# Designing a minibinder for a Crp/Fnr family regulator

The target is a Crp/Fnr family transcriptional regulator from Sphingomonadales.

Target sequence: MIETHLAKLRARDTISLEEEQVIRASLGEVRDLPAHDTCIRAGQRLTVSTLLLEGLMCRYKDLPGGERQITELHVAGDFLDLHSFSLKQLDHNVMTLTPCRVVLVPHTKLTEITEKQPHLARVYWFLTALDAAIHREWELSLGRRTAIQKIAHLVCELRVRLGLIGEADDSGFALPLTQTDLSDCTGLTPVHVNRTLRDLRERGLMDFRGRRVTIHDLAGLMALAEFDNSYLYLRREER

Starting binder sequence: SYREQAEEEDAQMTEEEREQFVLDIARFFFRSRGLSINNPEDREKFKKWWRKNYGGRLAYLLELFD

A model of the two together, with the target as the first chain:
């Protein structure tokens, strides 16, 4: 059930079999959610955190004029809102981008972990710090990267994140997003996204079509994006 | 609307791309539930789940799981 979550933790830390059992005992209700369902709304008081088992989800905010900014994408094994444990409510929405399967983790169980499992408490603290690092990198992309670099960098990041769960390799990955979803991730108009995707294809670097990313030249794509994976903290270190 | 955008994008895909999309979603479904594409009962569960979540979108491709 949580093999993707454990794989991501074990890429960055040592998780014992005993600690794995503690994590498994903290899991509550499993839910199936339809695509494009806002399952957590800004201002909603929360007593559980949502862990993604399968599918794609995002955090987003809407502007008064109706524009949407996706502030981060989430893949299987991610918490959508581990930070709701301390914040109790969120200033942003959480939405499915595909049909999803999730498990709810009661905040009472997270409290027990913080009281009885000091290493797991540090691991979960690390996850919120990692999440903040990814948000900072998206902020850098949105503010300073060119349109072609925004899309190239996002693809490079997703290749790494999906690679940790066996969903991506150097040749590509399934990415069942609409072009509107991609526009909302990058802050680009749909016309600009289409033009940028054509440019990436014409350079022989990558395609995004048919809900799938194909990478033709990974080294070239990473060079264009100026991609450095250090913000993803991919080294095993005891927390 | 999301539904209209998704249907427009489905229409722009080649047949091979449509098949790959359905197969990618099927792989996610089977893995998340500990089910097998090689089990006829599990394939029927996938078809029912597809109709609930995607409706008629690409439903002719569910024949791949007959």
């Amino acid at each position: 059930m949580i093999e993707t979550h454990l794989a991501k933790l074990r890429a960055r830390d040592t998780i014992s079999l005993e600690e794995e059992q503690v994590i498994r005992a903290s899991l509550g209700e499993v839910r199936d959610l339809p695509a494009h369902d806002t399952c957590i709304r800004a201002g909603q008081r929360l007593t559980v955190s949502t862990l993604l088992l399968e599918g794609l989800m995002c955090r987003y905010k809407d502007l008064p004029g109706g524009e949407r900014q996706i502030t981060e994408l989430h893949v299987a094994g991610d918490f959508l809102d581990l930070h709701s444990f301390s914040l109790k409510q969120l200033d942003h929405n959480v939405m499915t981008l595909t049909p999803c399967r999730v498990v709810l983790v009661p905040h009472t169980k997270l409290t027990e972990i913080t009281e009885k499992q000091p290493h797991l408490a540090r691991v979960y603290w690390f996850l919120t710090a990692l999440d903040a690092a990814i948000h900072r990198e998206w902020e850098l992309s949105l503010g300073r990267r060119t349109a072609i670099q925004k899309i190239a960098h996002l693809v490079c990041e997703l290749r790494v994140r999906l690679g940790l769960i066996g969903e991506a390799d150097d040749s590509g990955f399934a990415l069942p997003l609409t072009q509107t979803d991609l526009s909302d991730c990058t802050g680009l108009t749909p016309v600009h996204v289409n033009r940028t995707l054509r440019d990436l294809r014409e350079r022989g670097l990558m395609d995004f079509r048919g809900r799938r990313v194909t990478i033709h030249d990974l080294a070239g794509l990473m060079a264009l994006a100026e991609f450095d994976n250090s913000y993803l903290y991919l080294r095993r270190e005891e927390r | 609307s999301y539904r209209e955008q998704a249907e427009e994008e489905d229409a722009q895909m080649t047949e091979e791309e449509r098949e790959q999309f359905v197969l990618d979603i099927a792989r996610f479904f089977f893995r998340s539930r500990g089910l097998s594409i090689n089990n006829p009962e599990d394939r029927e569960k996938f078809k029912k789940w597809w109709r609930k979540n995607y409706g008629g979108r690409l439903a002719y491709l569910l024949e791949l799981f007959d």

Every structure and binding outcome here is a computed prediction, and none has been measured.

## The binder's first two helices and their surroundings

Q: Does predicted binding go down after the mutations E9N and E17Y?

A: Yes, it goes down. Originally, the binder's Glu9 (helix 1) and Glu17 (helix 2) form salt bridges with target Arg211 and Arg209, respectively. Neutral replacements cannot keep these, which may explain why the design has no reliable pose. The starting binder stays.

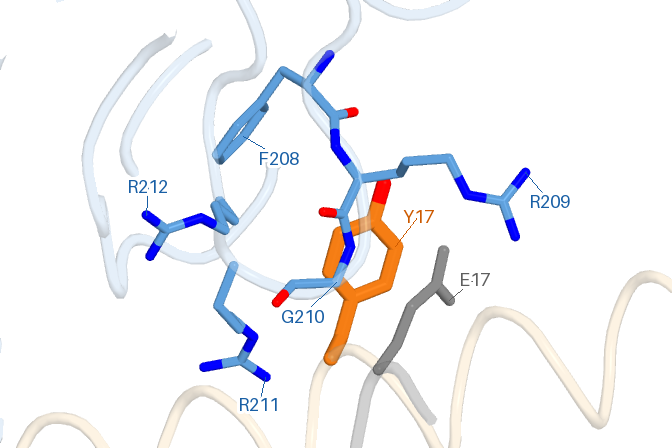
E17Y overlaid on the earlier pose near target Arg209 and Gly210, with the old side chain gray, the new one orange and target residues blue. Throughout, dashed lines are the polar contacts of just the one model drawn; the discussion ignores those that don't recur across predictions.

Q: How would you describe the impact of F21M and F28N on binding?

A: Negative, the prediction says. On binder helix 2, Phe21 lies against target Arg211, and Phe28 against target Glu54, Glu167 and Ala174. The new pose is uncertain, perhaps because methionine and the short, polar asparagine cover less surface. Both mutations are dropped.

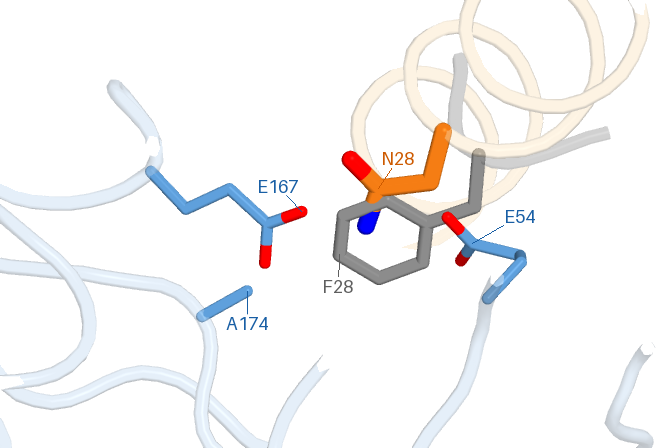
F28N with target Glu54, Glu167 and Ala174.

Q: Is it true that Y2S with A6W is expected to bind more poorly than the best design so far?

A: Yes, it is. On binder helix 1, Tyr2 rests against target His36 and Thr178, while Ala6 only grazes target Arg211. Serine gives up the ring and tryptophan may crowd the helix, but without a dependable pose neither can be singled out. Neither is kept.

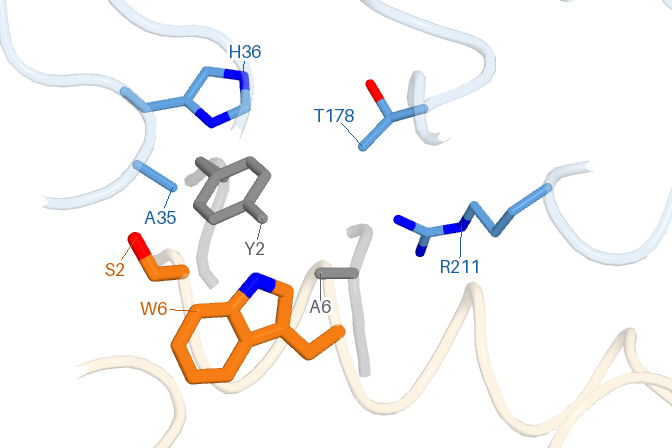
Y2S and A6W overlaid on the earlier pose near target His36, Thr178 and Arg211.

Q: Is the design with A6L and E17T predicted to be the better binder?

A: No, it is predicted worse. Leucine adds bulk near target Arg211, and threonine lacks the charge and reach that binder Glu17 offers target Arg209. Either could account for the unresolved pose, and the starting binder stays.

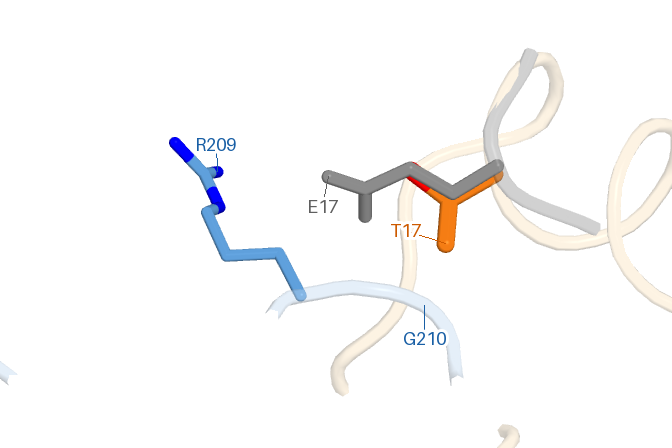
E17T with target Arg209 and Gly210.

Q: Are A6V and E9D a help, a hindrance or neither?

A: A predicted hindrance, so both are discarded. Besides its salt bridge, binder Glu9 touches target Thr178 and hydrogen-bonds to the backbone of target Gln179. Aspartate keeps the charge but may fall short, while valine suits a helix less well than alanine. No trustworthy pose emerges to separate these ideas.

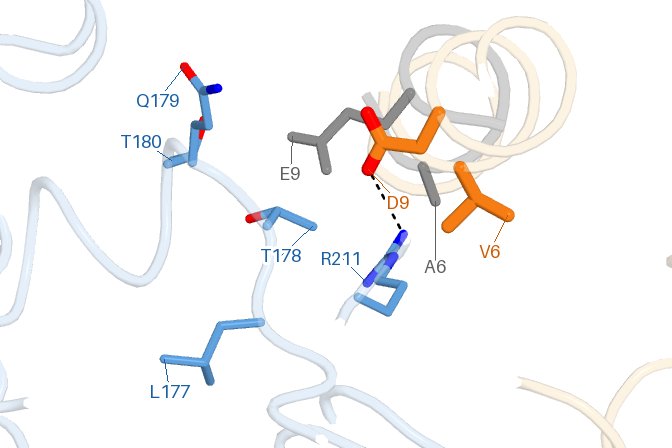
E9D and A6V with target Thr178, Gln179 and Arg211.

Q: Do E9K and F21M improve binding?

A: No, modelled binding worsens and the binder's placement is unclear. Both positions originally meet target Arg211. Lysine would face it with a like charge, and methionine removes a flat ring, so both plausibly contribute. The starting binder stays.

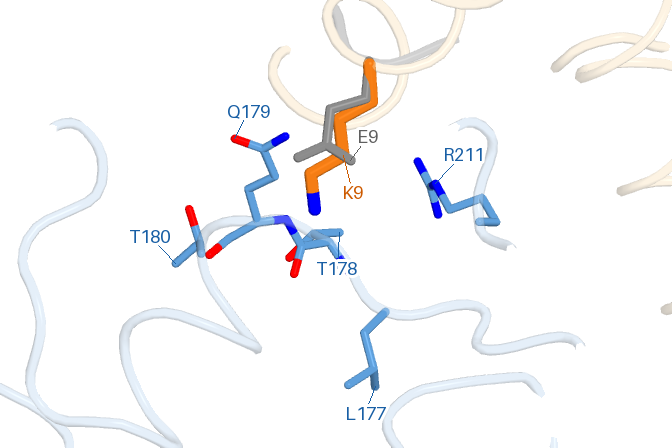
E9K overlaid on the earlier pose near target Thr178, Gln179 and Arg211.

Q: Does predicted binding fall after E17F and W49S?

A: Yes, it falls, and no clear pose is found. Phenylalanine cannot replace binder Glu17's salt bridge to target Arg209. Serine removes the helix 3 tryptophan that leans on target Pro99 and may also support the binder's fold. Both are dropped.

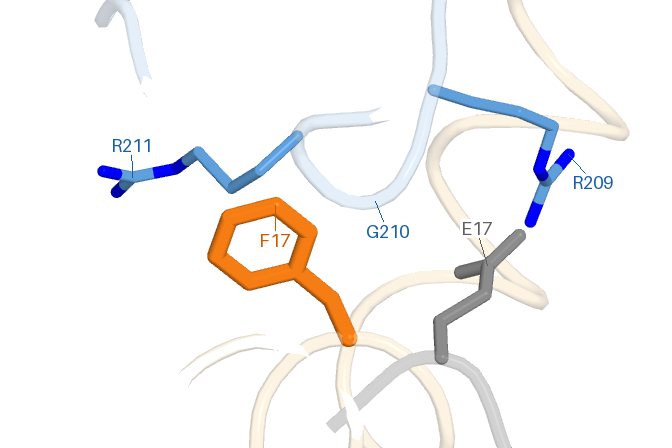
E17F overlaid on the earlier pose near target Arg209, Gly210 and Arg211.

Q: What impact do Y2R and Q5R have on binding?

A: A negative one, by prediction, and neither is kept. They replace the binder's Tyr2 ring and Gln5, which hydrogen-bonds to target Thr180. The pose becomes doubtful, possibly because long, positive side chains fit poorly along this stretch of the target.

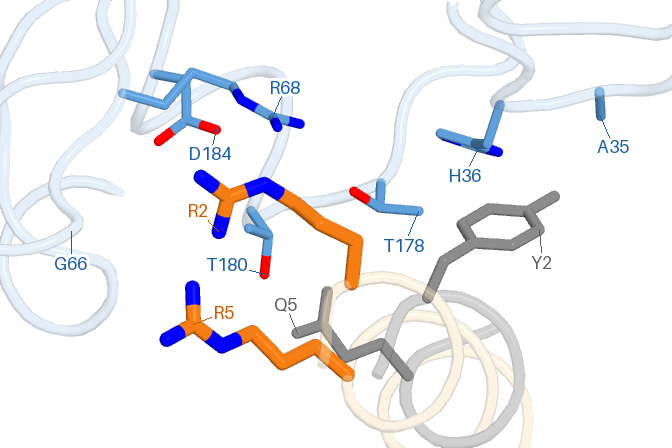
Y2R and Q5R with target residues including His36, Thr178 and Thr180.

## The edges of the interface

Q: Is it true that Q5E with K48E is expected to bind more poorly than the best design so far?

A: No, it is predicted to bind far more strongly. Binder Glu5 keeps the hydrogen bond to target Thr180, adds one to its backbone and nestles against target Thr178. A carboxylate suits the start of a target helix, where backbone NH groups are often exposed.

Binder position 48, on helix 3, has no lasting target contact before or after, and binder Ile25 loses touch with target Pro176. Q5E is the likelier cause, though it is not isolated. Both mutations carry forward in the best design so far.

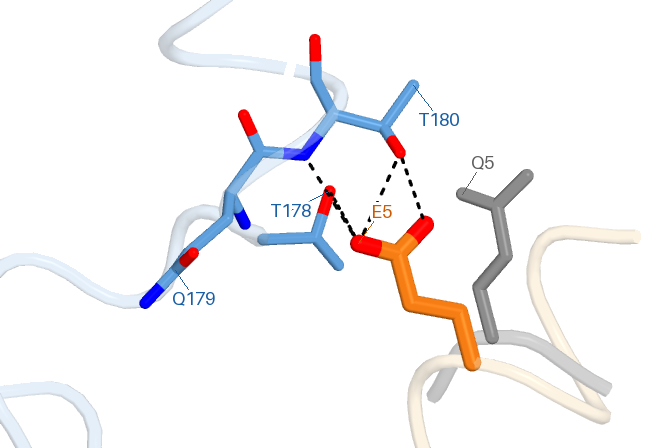
Q5E with target Thr178, Gln179 and Thr180.

Q: Is the design with Q20R and E48K predicted to be the better binder?

A: No, it is predicted comparable, and is not adopted. On binder helix 2, Gln20 only brushes target Arg212. Arg20 makes fuller contact but brings like charges together, effects that may cancel. The restored Lys48 stays off the target, hinting that Glu5 supplies the earlier gain.

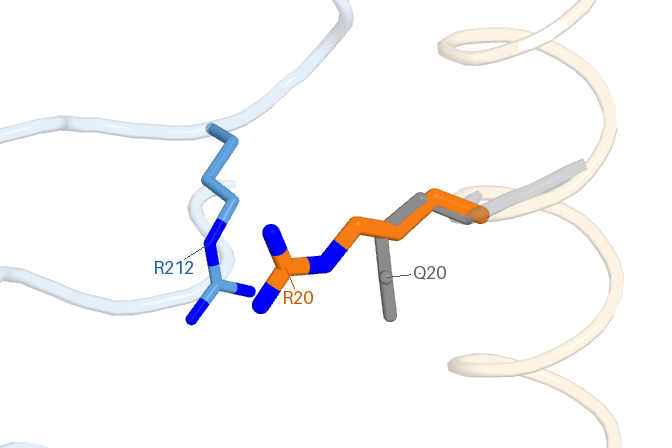
Q20R with target Arg212.

Q: What is your verdict on T14L and N53G: help, hindrance or neither?

A: A large predicted hindrance, with no credible pose. Binder Thr14, in the loop before helix 2, scarcely reaches target Arg209, while Asn53 on helix 3 sits against target Pro99. Glycine removes that side chain and may loosen the helix, and leucine may disturb the loop. Both are dropped.

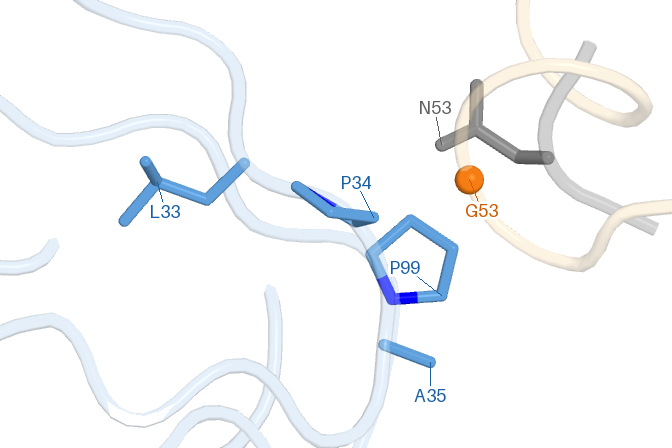
N53G with target Leu33, Pro34, Ala35 and Pro99.

## Along helix 2

Q: Do S32T and R33N improve binding?

A: No, predicted binding is far worse. Binder Ser32 touches target Glu54, and binder Arg33 forms a salt bridge with target Asp32, despite the like charge of nearby target Arg101. Losing that bridge, or adding threonine's branch, may explain the unsettled pose. Neither is kept.

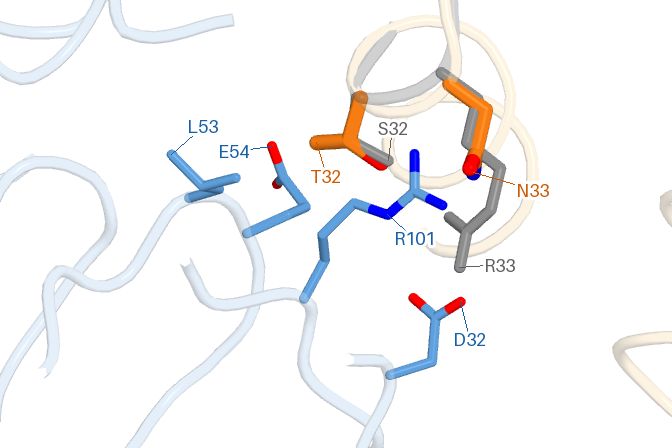
R33N and S32T overlaid on the earlier pose near target Asp32, Glu54 and Arg101.

Q: Does predicted binding go down after F28I and S32R?

A: Yes, it does. Binder Ile28 still touches target Glu167 but loses target Glu54. Binder Arg32 keeps contact with target Glu54, reaches Thr4, hydrogen-bonds to the Ile165 backbone and pairs with Glu167.

Meanwhile, binder Arg31 trades its salt bridge with target Glu167 for a hydrogen bond to the Gly166 backbone, and binder Arg33 loses its bridge to target Asp32. The new contacts seem to displace useful ones, and the design is set aside.

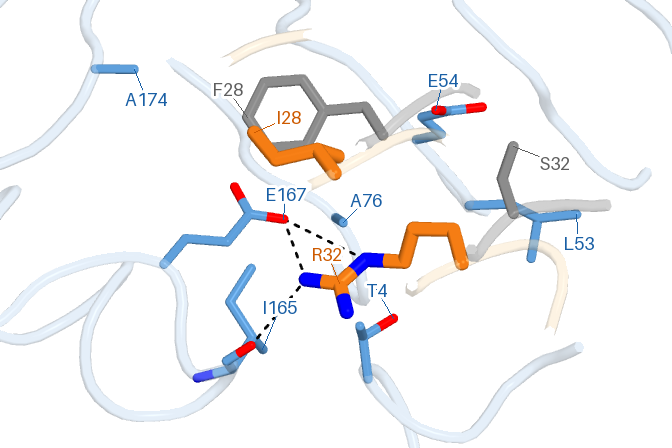
S32R and F28I with target residues including Thr4, Glu54, Ile165 and Glu167.

Q: How would you describe the impact of E17D and F21R?

A: Strongly negative in the prediction, which cannot place the binder reliably. Aspartate may be too short to reach target Arg209, and arginine puts a positive charge where binder Phe21 meets target Arg211. Both are discarded.

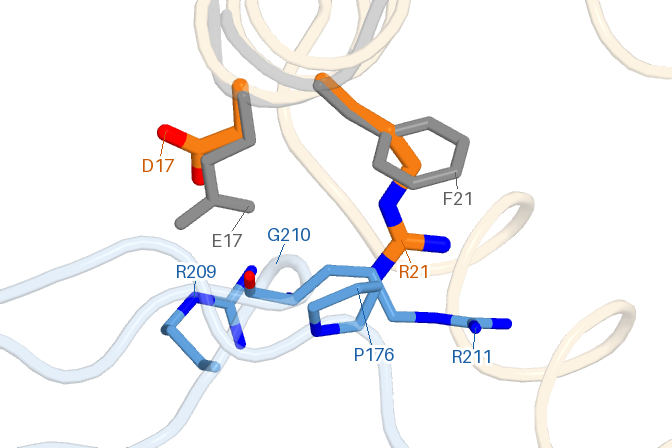
F21R and E17D overlaid on the earlier pose near target Arg209, Gly210 and Arg211.

Q: Is it true that Q20M with F28Y is expected to bind more poorly than the best design so far?

A: Yes, far more poorly. The binder adopts a different pose, with its Tyr28 against target Thr180, Ser183 and Pro190 instead of Glu54 and Glu167. Binder Met20 holds no stable contact. The added hydroxyl may not fit the original site, though the contacts do not establish this. Neither mutation is kept.

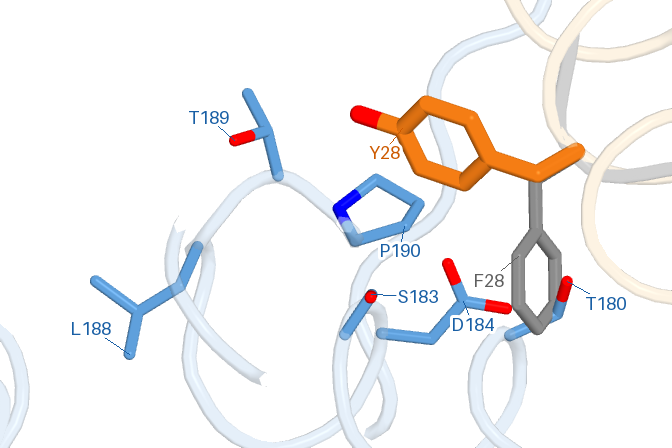
F28Y, with the old binder overlaid on the new pose, near target Thr180, Ser183 and Pro190.

Q: Is the design with F28M and E63K predicted to be the better binder?

A: Yes, predicted far better. Binder Met28 keeps contact with target Glu54 and gives up Glu167. Binder Arg31 now hydrogen-bonds to the backbone of target Ile165 and lies against Gly166, perhaps because flexible methionine lets the helix settle differently.

Binder position 63, on helix 4, stays clear of the target, but its charge reversal could act indirectly, so the credit cannot be divided. Both mutations carry forward in the best design so far.

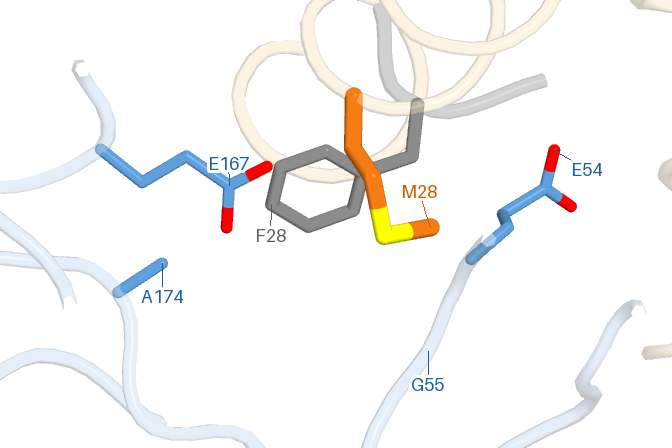
F28M with target Glu54, Gly55, Glu167 and Ala174.

Q: Are M28V and R57F a help, a hindrance or neither?

A: A large predicted hindrance, so both are dropped. Binder Val28 still touches target Glu54, as Arg33 now does too. Phe57, in a binder loop, removes a like charge near target Arg211 but finds no lasting contact.

Binder helix 1 also loosens: Tyr2 leaves target Ala35, Glu5 leaves target Thr178, and Ala6 loses a backbone hydrogen bond to target Arg211. Short, branched valine may shift the binder, although either mutation could be responsible.

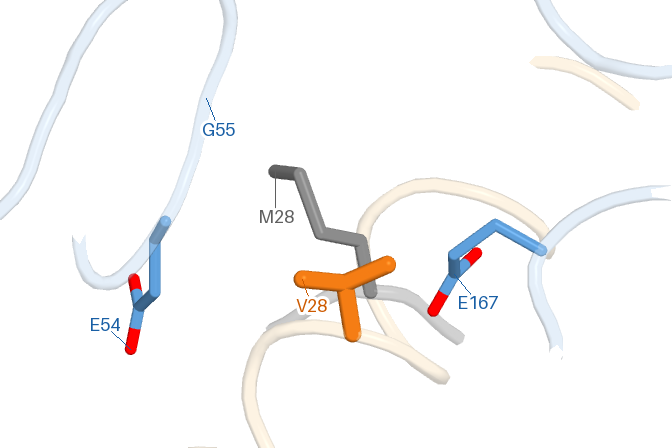
M28V with target Glu54, Gly55 and Glu167.

## The whole interface

The best design overall carries Q5E, F28M, K48E and E63K. Its modelled interface is confident, and it is predicted to bind far better than the starting binder.

Final binder sequence: SYREEAEEEDAQMTEEEREQFVLDIARMFFRSRGLSINNPEDREKFKEWWRKNYGGRLAYLLKLFD

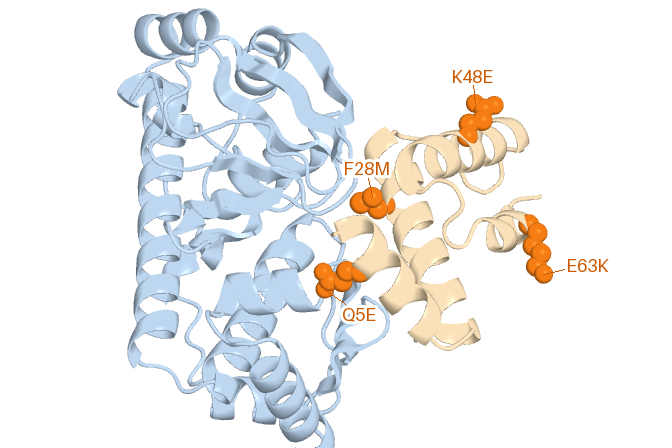
The final complex, with the target pale blue, the binder pale orange and the side chains that differ from the start as orange spheres.

The predictions favor acidic binder side chains along the target's Thr178 to Thr180 and its arginines: Glu5 at Thr180, Glu9 and Asp10 at Arg211, Glu17 at Arg209, and Asp24 at Arg212. They also favor keeping the binder's Tyr2 and Phe21 rings, and Asn53 and Tyr54 against target Pro99.

Near target Glu54, they prefer a flexible, unbranched, nonpolar Met28 and a small Ser32, with binder Arg31 reaching the target backbone and binder Arg33 pairing with target Asp32 and Glu54.

Because mutations come in pairs, each individual preference is tentative. The predictions argue against shortening or neutralizing binder Glu9 and Glu17, placing positive charges at binder positions 5, 9 or 21, enlarging Ala6, and using asparagine, tyrosine, isoleucine or valine at position 28.